The target is a cyclic phosphodiesterase-like protein from Candidatus Sungbacteria; the sequence shown may be one domain of it.

Target sequence: MSTYSLWLIPKGDAFAHYGLVISDFSRRFQTPSFEPHITLIGDLNGKKQDMQSRTAKLATGLRPLRLETKGFGLEDYYVRSLYLRIAPSDELIRARELATKIFGKTEIPYMPHLSLLYSDLSRDEKQKLIPTIKKPSNNDILVGAISLWQIDGGVSEWRLIDEFLLAANRK

Starting binder, a 79-residue minibinder: MKKLNDEETREAMRETLESFIEIMSEIAEEARELAEEIESGGGDRLENFLARARLLIRAAQYVARDTVEDLEEIAERRD

A model of the two together, with the target as the first chain:
Amino acid sequence: MSTYSLWLIPKGDAFAHYGLVISDFSRRFQTPSFEPHITLIGDLNGKKQDMQSRTAKLATGLRPLRLETKGFGLEDYYVRSLYLRIAPSDELIRARELATKIFGKTEIPYMPHLSLLYSDLSRDEKQKLIPTIKKPSNNDILVGAISLWQIDGGVSEWRLIDEFLLAANRK
Amino acid sequence: MKKLNDEETREAMRETLESFIEIMSEIAEEARELAEEIESGGGDRLENFLARARLLIRAAQYVARDTVEDLEEIAERRD
């Protein structure tokens, strides 16, 4: 039995933009590096094949998403330390609800976010970082894929298990 | 689907390539700095060096894939 998390993956320009921010902070503070993502549903316990099967099913029920950022958040919690807040739009909440149903998980409060730094830095230190973060040309984040990650152990031990492109609605 | 004339097609292609060049140059520069840090025996843990390298390569993969999709869309709209 292992623990899994299912992530919404930004399209390439946003992925690269926030990936470079994450990489820079990881270098500067000697903190673990991780891929840009918005967790759709986490703490999924089970077998790999079952998780892959359910993720594939979820992917067929989702379309690409456009997410709106709502500024930065700061918390005294290592894996939610400095992050972008994401608006819980009807589309995103519906995707979360579908995931909850497919994975058979009890609904818990959802605060969508894209982490930029995992750390134990003080609030003051993190507040000083915010003005240094390069702004993207577009505050919307397009989501074109979902990824299943095994999240056992520390951040550096996390493993990509599977990834599914979301079907575009061209018309 | 809105169609593009020849001038619009050229502009869309140029903008797509310029965006690709800009983003890939940033990734490449960060990768070069990472390689130098690894060579100099920097203080980060080896597993985190691997994670940082993987992140940069994954970003390049996504950017390249999206760029191909953008070019295919331009070709579809040309007519």

Every structure and every outcome below is computed, and no experiment has yet checked any of them.

### Design 1

The starting binder is the first baseline. Three swaps are made together: isoleucine 23 to methionine and glutamate 30 to tyrosine in helix 1, and arginine 52 to lysine in helix 2. In the baseline, Ile23 rests on the target's Asp13, Glu30 on its Leu20, and Arg52 on its Ser26 and Arg27.

The set is predicted to diminish binding strongly, so the baseline stands. Met23 moves to the target's Ala16, Tyr30 touches Leu20 and Asp24, and Lys52 reaches only Ser33. Nearby, the binder's Leu55 loses the target's Phe15, Ile22 and Ser23. That lost nonpolar contact may explain much of the drop, but no single swap can be blamed.

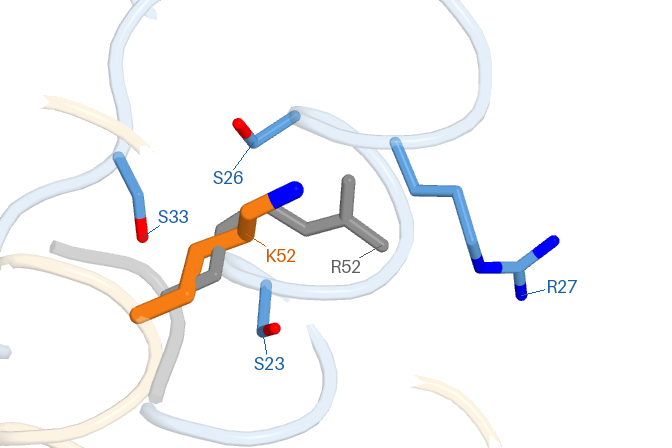
Close-up of arginine 52 to lysine, with the old side chain in gray, the new one in orange, and the target's Ser23, Ser26, Arg27 and Ser33 in blue. Throughout, dashed lines are the polar contacts of just the one model drawn; only those that persist from model to model count as bonds in the text.

### Design 2

Here isoleucine 23 becomes valine and glutamate 26 becomes arginine, both in helix 1, while arginine 58 in helix 2 becomes methionine. Ile23 sits against the target's Asp13 and Glu26 against its Leu20. Arg58 lies on Phe15 and Glu35 and forms salt bridges with the target's Glu35 and Glu163.

Together these swaps are predicted to be severely damaging, and none is kept. Met58 still touches the target's Phe15 and Glu35, but it carries no charge and both salt bridges are gone. The binder's Arg65 picks up one with Glu163. Losing a positive charge between two target acids is a likely contributor, though the three swaps are not separated.

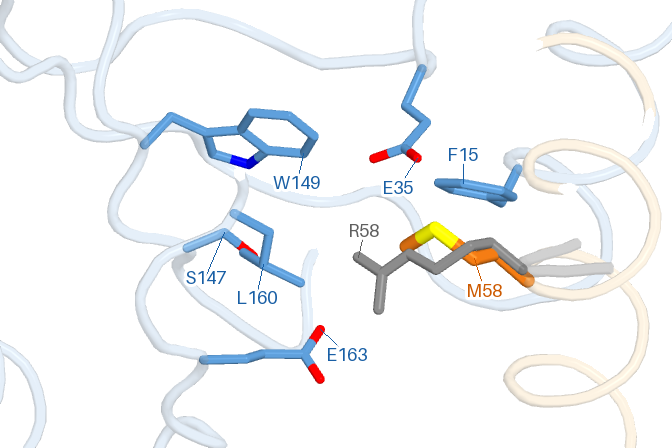
Close-up of arginine 58 to methionine, with the target's Phe15, Glu35, Ser147, Trp149, Leu160 and Glu163.

### Design 3

Two nonpolar residues become lysine: isoleucine 27 in helix 1 and leucine 55 in helix 2. Ile27 only grazes the target's Ala16 and Leu20. Leu55 is more deeply engaged, touching Phe15, Gly19, Ile22, Ser23 and Glu35.

The pair is predicted to diminish binding by a large margin, leaving the baseline unchanged. The model cannot place either lysine reliably, so there are no new contacts to read. A plausible reason is that charged side chains are poorly suited to a largely nonpolar contact area.

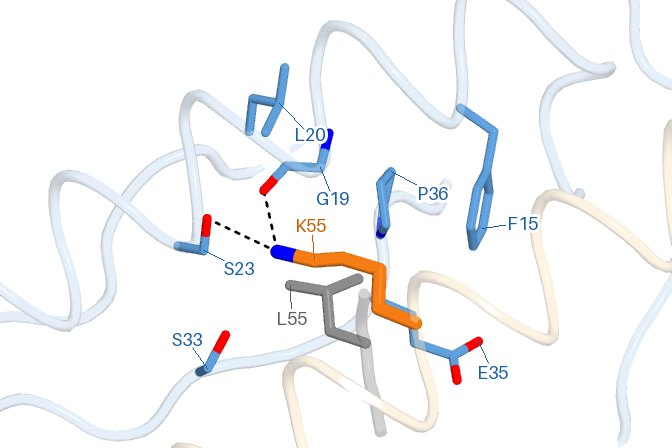
Close-up of leucine 55 to lysine, with the target's Phe15, Gly19, Leu20, Ser23, Ser33, Glu35 and Pro36.

### Design 4

All three swaps fall in helix 2: leucine 55 to tyrosine, arginine 65 to alanine and glutamate 73 to aspartate. Leu55 has the broad contacts just described, Arg65 lightly meets the target's Glu163 and Leu165, and Glu73 has no steady partner on the target.

This design, too, is predicted to be heavily damaging and is set aside. None of the three new residues has a dependable modelled position. Tyrosine is bulkier than leucine and may not fit the space at position 55, but the loss of Arg65's charge could also matter.

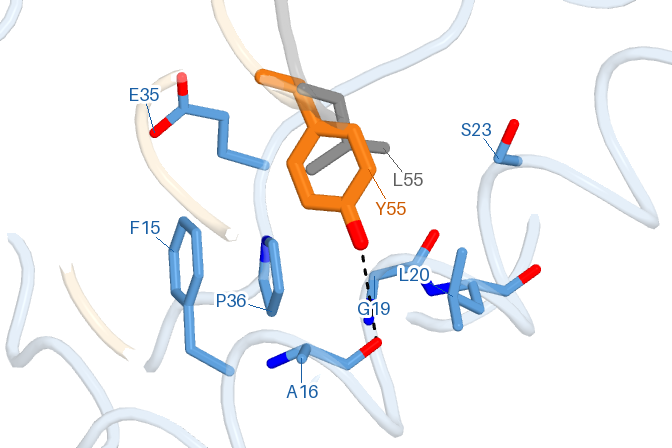
Close-up of leucine 55 to tyrosine, with the target's Phe15, Ala16, Gly19, Leu20, Ser23, Glu35 and Pro36.

### Design 5

Isoleucine 27 in helix 1 changes to leucine, arginine 45 in the loop between the helices to valine, and leucine 55 in helix 2 to glutamine. Before the swaps, Ile27 and Arg45 make only slight contact, the first with the target's Ala16 and Leu20, the second with Pro32. Leu55 is the well-packed residue of the three.

The combination is predicted to diminish binding, plainly but less severely than the designs before it, and the baseline remains. Leu27 settles more firmly on Ala16 and Leu20. Gln55 hydrogen-bonds to the target's Gly19 backbone and to Ser33, yet it no longer touches Phe15, Ile22 or Ser23. Perhaps the new polar contacts do not repay the nonpolar ones lost.

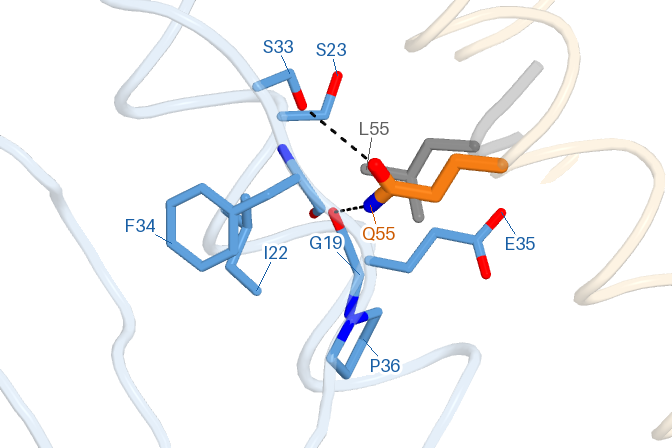
Close-up of leucine 55 to glutamine, with the target's Gly19, Ile22, Ser23, Ser33, Phe34, Glu35 and Pro36.

### Design 6

Glutamate 37 in helix 1 becomes valine, and arginine 58 in helix 2 becomes glutamate. Glu37 brushes the target's Arg27. Arg58 is the residue that bridges the target's Glu35 and Glu163 while resting on Phe15.

Binding is predicted to fall sharply, and neither swap is carried forward. The model gives no trustworthy position for Val37 or Glu58. Reversing the charge at 58 would set an acid near two target acids, so repulsion is a reasonable inference, with the effect of Val37 unresolved.

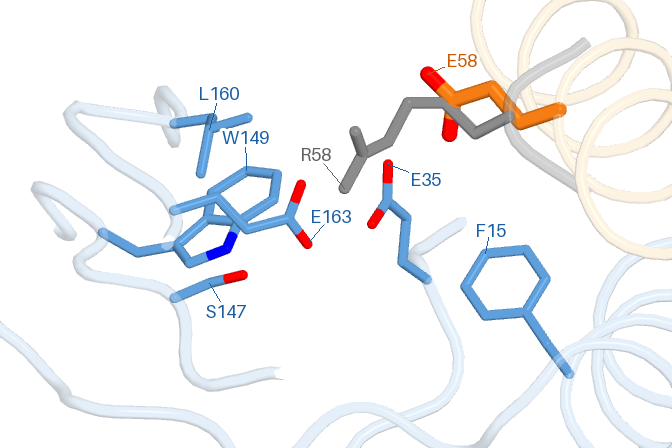
Close-up of arginine 58 to glutamate, with the target's Phe15, Glu35, Ser147, Trp149, Leu160 and Glu163.

### Design 7

The swaps are glutamate 30 to tyrosine in helix 1, glycine 43 to asparagine in the loop, and aspartate 66 to leucine in helix 2. Glu30 rests on the target's Leu20 and Gly43 skims Gln30. Asp66 forms a salt bridge with the target's Lys11 and a hydrogen bond to the backbone of Gly12.

As a group they are predicted to be strongly damaging, so the baseline is retained. Tyr30 lies on Leu20 and Asp24, Asn43 does no more than Gly43 did, and Leu66 touches only Gly12. Leucine cannot replace the charge pairing with Lys11, which probably contributes, although Tyr30 may share the cost.

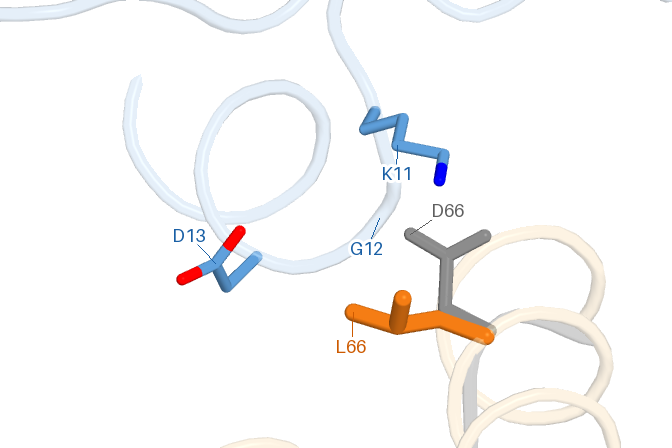
Close-up of aspartate 66 to leucine, with the target's Lys11, Gly12 and Asp13.

### Design 8

Helix 1 takes serine 19 to asparagine and glutamate 33 to isoleucine; helix 2 takes leucine 56 to phenylalanine. Neither Ser19 nor Glu33 has a steady target contact, and Leu56 only skims the target's Leu20 and Ser23.

This set is predicted to boost binding, and all three swaps enter the baseline. Asn19 now hydrogen-bonds to the target's Asp13, and Phe56 sits firmly on Leu20 and Ser23. Ile33 still touches nothing. The binder's Asn48 gives up some contacts with Pro32 and Ser33, so the gain is not uniform. The larger aromatic surface of Phe56 is one likely source of it, but the swaps are not tested apart.

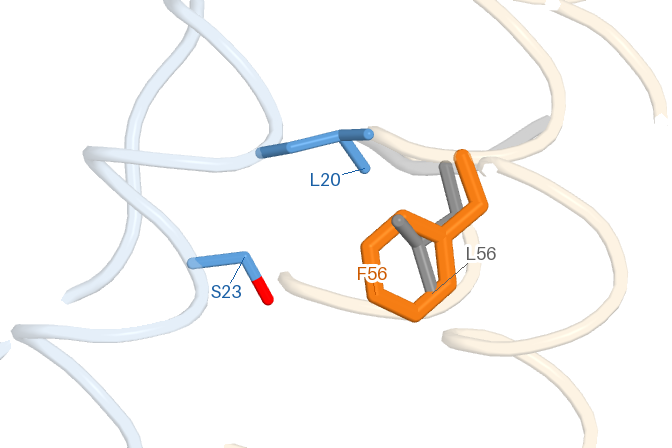
Close-up of leucine 56 to phenylalanine, with the target's Leu20 and Ser23.

### Design 9

Asparagine 19 in helix 1 is exchanged for methionine, and glutamate 69 in helix 2 for aspartate. In the new baseline, Asn19 hydrogen-bonds to the target's Asp13 and Glu69 forms a salt bridge with Lys11.

The pair is predicted to be tolerated, with no real change in binding, and the baseline is not replaced. Neither Met19 nor Asp69 holds a steady target contact. Aspartate keeps the charge but is shorter, which may be why the bridge to Lys11 is lost. Apparently neither lost contact is decisive here.

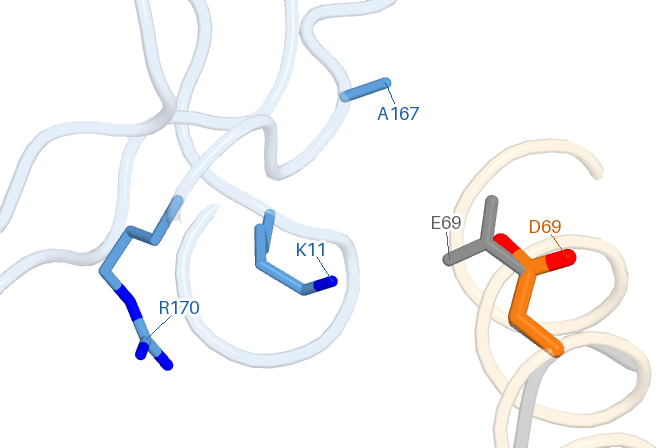
Close-up of glutamate 69 to aspartate, with the target's Lys11, Ala167 and Arg170.

### Design 10

Three helix 2 residues change: alanine 59 to glycine, arginine 65 to lysine and glutamate 69 to arginine. Ala59 nestles against the target's Phe15 and Ala16, Arg65 against Leu165, and Glu69 pairs with Lys11.

Taken together, the swaps are predicted to be damaging, and the baseline holds. Gly59 makes only faint contact with Phe15 and Ala16, Lys65 has no steady contact, and Arg69 puts a positive charge near the target's Lys11. Less nonpolar contact and like-charge repulsion both fit the result, in proportions that cannot be told.

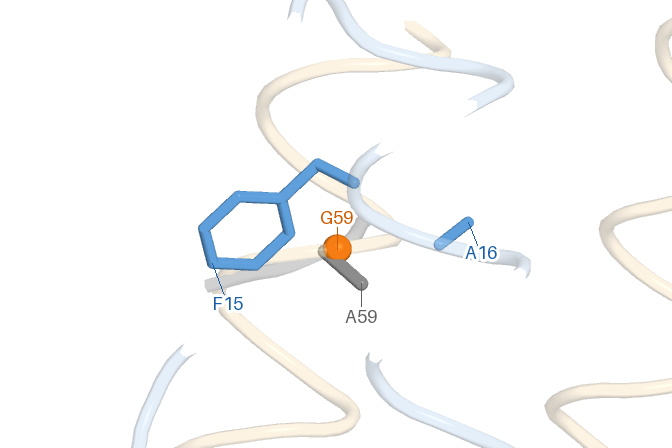
Close-up of alanine 59 to glycine, with the target's Phe15 and Ala16.

### Design 11

Arginine 45 in the loop and glutamine 61 in helix 2 both become lysine. Arg45 touches and hydrogen-bonds to the target's Gln30, while Gln61 has no steady contact.

The two swaps are predicted to be advantageous, and both join the baseline. Neither lysine keeps a steady target contact. Elsewhere, the binder's Asn48 regains Pro32 and the backbone of Ser33, but Arg58 loses its salt bridge with Glu163 and Glu47 its hydrogen bond to Ser156. These mixed changes do not clearly explain the improvement.

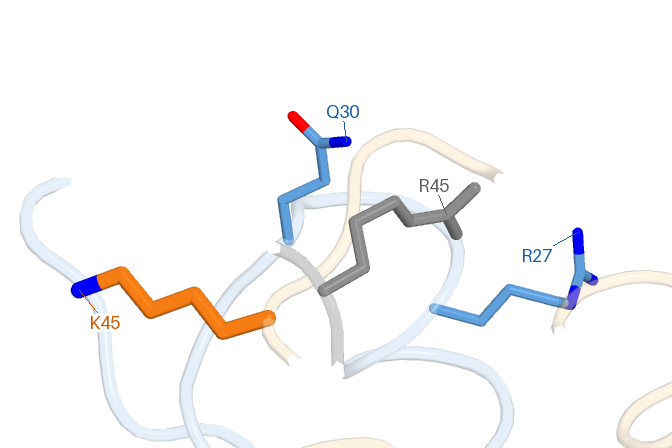
Close-up of arginine 45 to lysine, with the target's Arg27 and Gln30.

### Design 12

Glutamate 39, near the end of helix 1, becomes lysine, and aspartate 44 in the loop becomes alanine. Glu39 is free of the target; Asp44 lightly meets its Ser26 and Gln30.

Binding is predicted to stay level, so the swaps are tolerated but not adopted. Lys39 remains without a partner, and Ala44 keeps just a light touch on Gln30. Since the original contacts were so slight, there was probably little to lose.

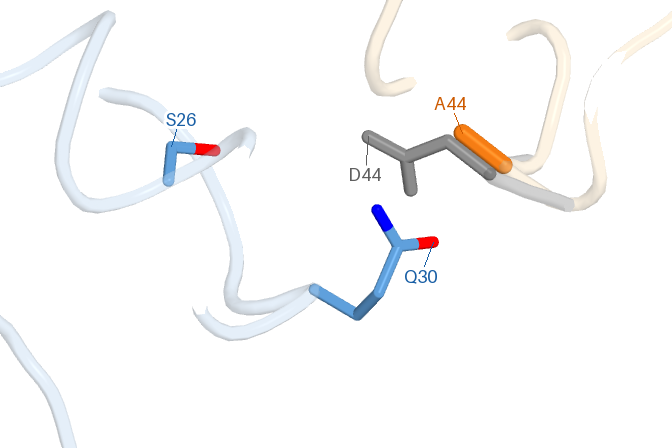
Close-up of aspartate 44 to alanine, with the target's Ser26 and Gln30.

### Design 13

Glutamates 7 and 22 in helix 1 are changed to lysine, and arginine 54 in helix 2 to isoleucine. The glutamates have no steady target contacts, and Arg54 just reaches Glu35 and Ser156.

The trio is predicted to be tolerated, without displacing the baseline. Lys7 stays free, Lys22 comes near the target's Lys134, a like charge, and Ile54 keeps a light contact with Glu35. Any cost from that repulsion appears small or offset.

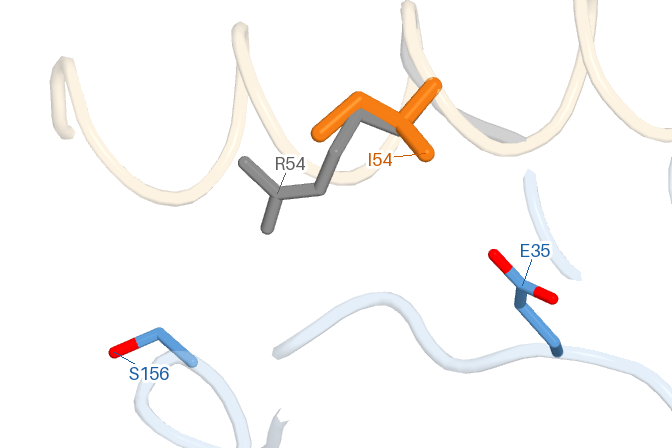
Close-up of arginine 54 to isoleucine in this design, with the target's Glu35 and Ser156.

### Design 14

Arginine 54 to isoleucine appears again, now with glutamate 73 to aspartate and alanine 75 to arginine, all in helix 2. Arg54 has its slight contacts with the target's Glu35 and Ser156; the other two have none that last.

Again the prediction is for essentially unchanged binding, and the baseline continues. Ile54 lightly meets Glu35, while Asp73 and Arg75 remain unengaged. With so little contact at stake, a neutral result is unsurprising.

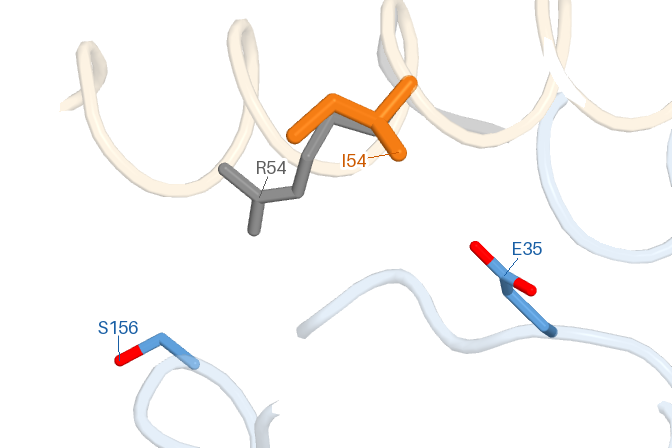
Close-up of arginine 54 to isoleucine alongside its two new companion swaps, with the target's Glu35 and Ser156.

### Design 15

Glutamate 30 in helix 1 and aspartate 44 in the loop both become alanine. Glu30 lies on the target's Leu20, and Asp44 makes slight contact with Ser26 and Gln30.

The double swap is predicted to be tolerated, and the baseline is kept. Ala30 has only a trace of contact with Leu20, whereas the backbone of residue 44 now hydrogen-bonds to the target's Gln30. Asn48 loses Pro32 and the Ser33 backbone, so modest gains and losses may roughly cancel.

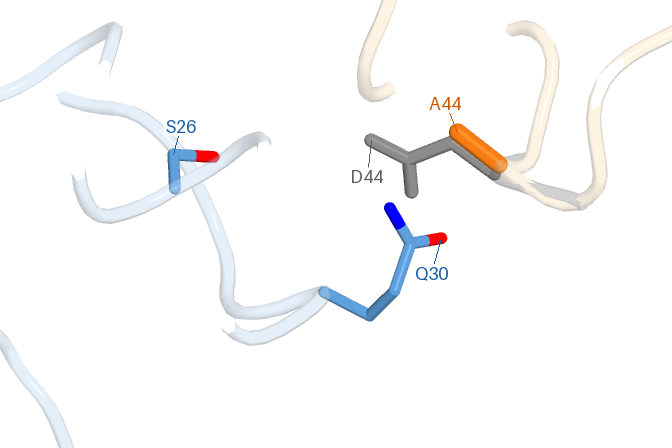
Close-up of aspartate 44 to alanine, paired here with the change at position 30, with the target's Ser26 and Gln30.

### Design 16

Isoleucine 23 in helix 1 becomes valine, and alanine 75 in helix 2 becomes arginine. Ile23 rests on the target's Asp13; Ala75 has no steady contact.

No meaningful change in binding is predicted, and the baseline carries on. Val23 lightly touches Asp13 and Ala16, and Arg75 finds no partner. Valine is slightly smaller but still nonpolar, which may be enough at this position.

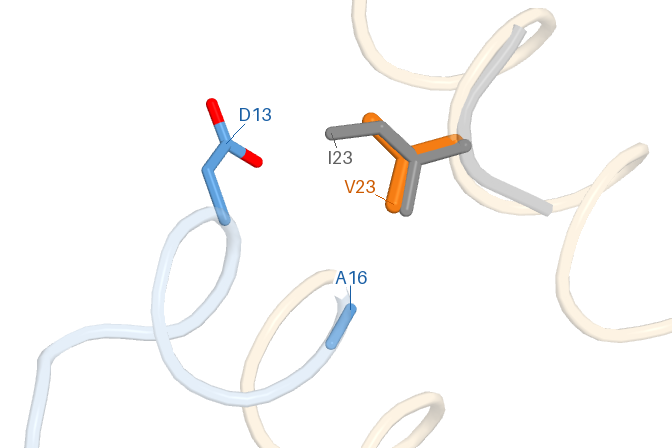
Close-up of isoleucine 23 to valine, with the target's Asp13 and Ala16.

### Design 17

In helix 2, valine 63 becomes asparagine and glutamate 69 becomes tryptophan. Val63 lies against the target's Gly12, and Glu69 forms its salt bridge with Lys11.

The pair is predicted to diminish binding, and the baseline is unchanged. Asn63 stays on Gly12 and adds a hydrogen bond to its backbone, while Trp69 only skims Arg170. Losing the Lys11 bridge did not hurt with aspartate at 69, so it is a weak explanation alone; the contacts leave the cause open.

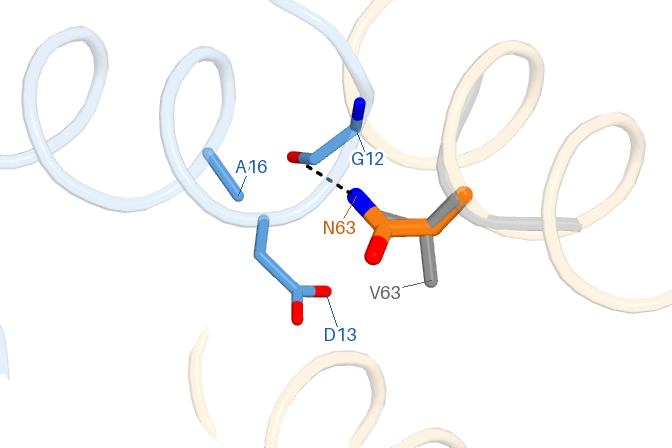
Close-up of valine 63 to asparagine, with the target's Gly12, Asp13 and Ala16.

### The final binder and what the target wants

The overall best is the baseline reached at Design 11, which differs from the start by Asn19, Ile33, Lys45, Phe56 and Lys61.

Final sequence: MKKLNDEETREAMRETLENFIEIMSEIAEEARILAEEIESGGGDKLENFLARARLFIRAAKYVARDTVEDLEEIAERRD

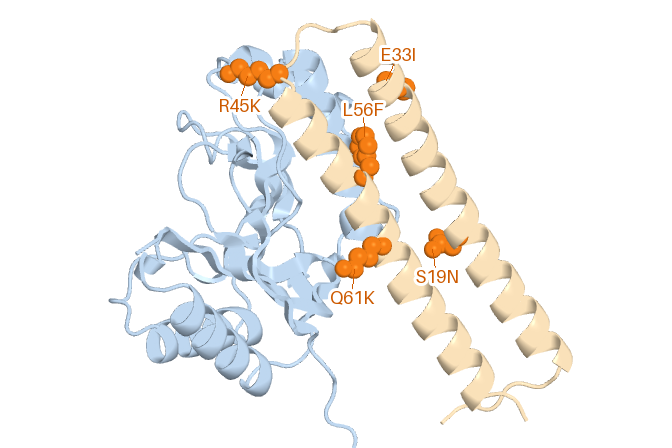
The whole final complex, with the target pale blue, the binder pale orange, and the side chains that differ from the start shown as orange spheres.

The predictions favor a binder whose second helix carries most of the interface. At position 55 they favor leucine, a mid-sized nonpolar residue: lysine, tyrosine and glutamine all appear in weaker designs, though always with other swaps. Position 56 seems to suit a larger aromatic side chain against the target's Leu20 and Ser23, and position 59 at least alanine's small nonpolar group beside Phe15 and Ala16.

Charge should complement the target. Arginine at 58 suits its acidic Glu35 and Glu163, and neither neutral methionine nor acidic glutamate does well there. Aspartate at 66 suits Lys11 and the Gly12 backbone. An acid at 69 also faces Lys11, but that salt bridge looks dispensable; arginine and tryptophan there occur only in weaker designs.

Helix 1 is more forgiving. Valine can stand in for isoleucine at 23, alanine is tolerated at 30, and the hydrogen bond from Asn19 is not essential. Tyrosine at 30 occurs twice in much weaker designs, so it is best approached with caution. Positions 44 and 54 also accept small or nonpolar replacements. What the predictions most advise against is putting charge at 55, removing or reversing it at 58, and trading established nonpolar contact for a few new hydrogen bonds.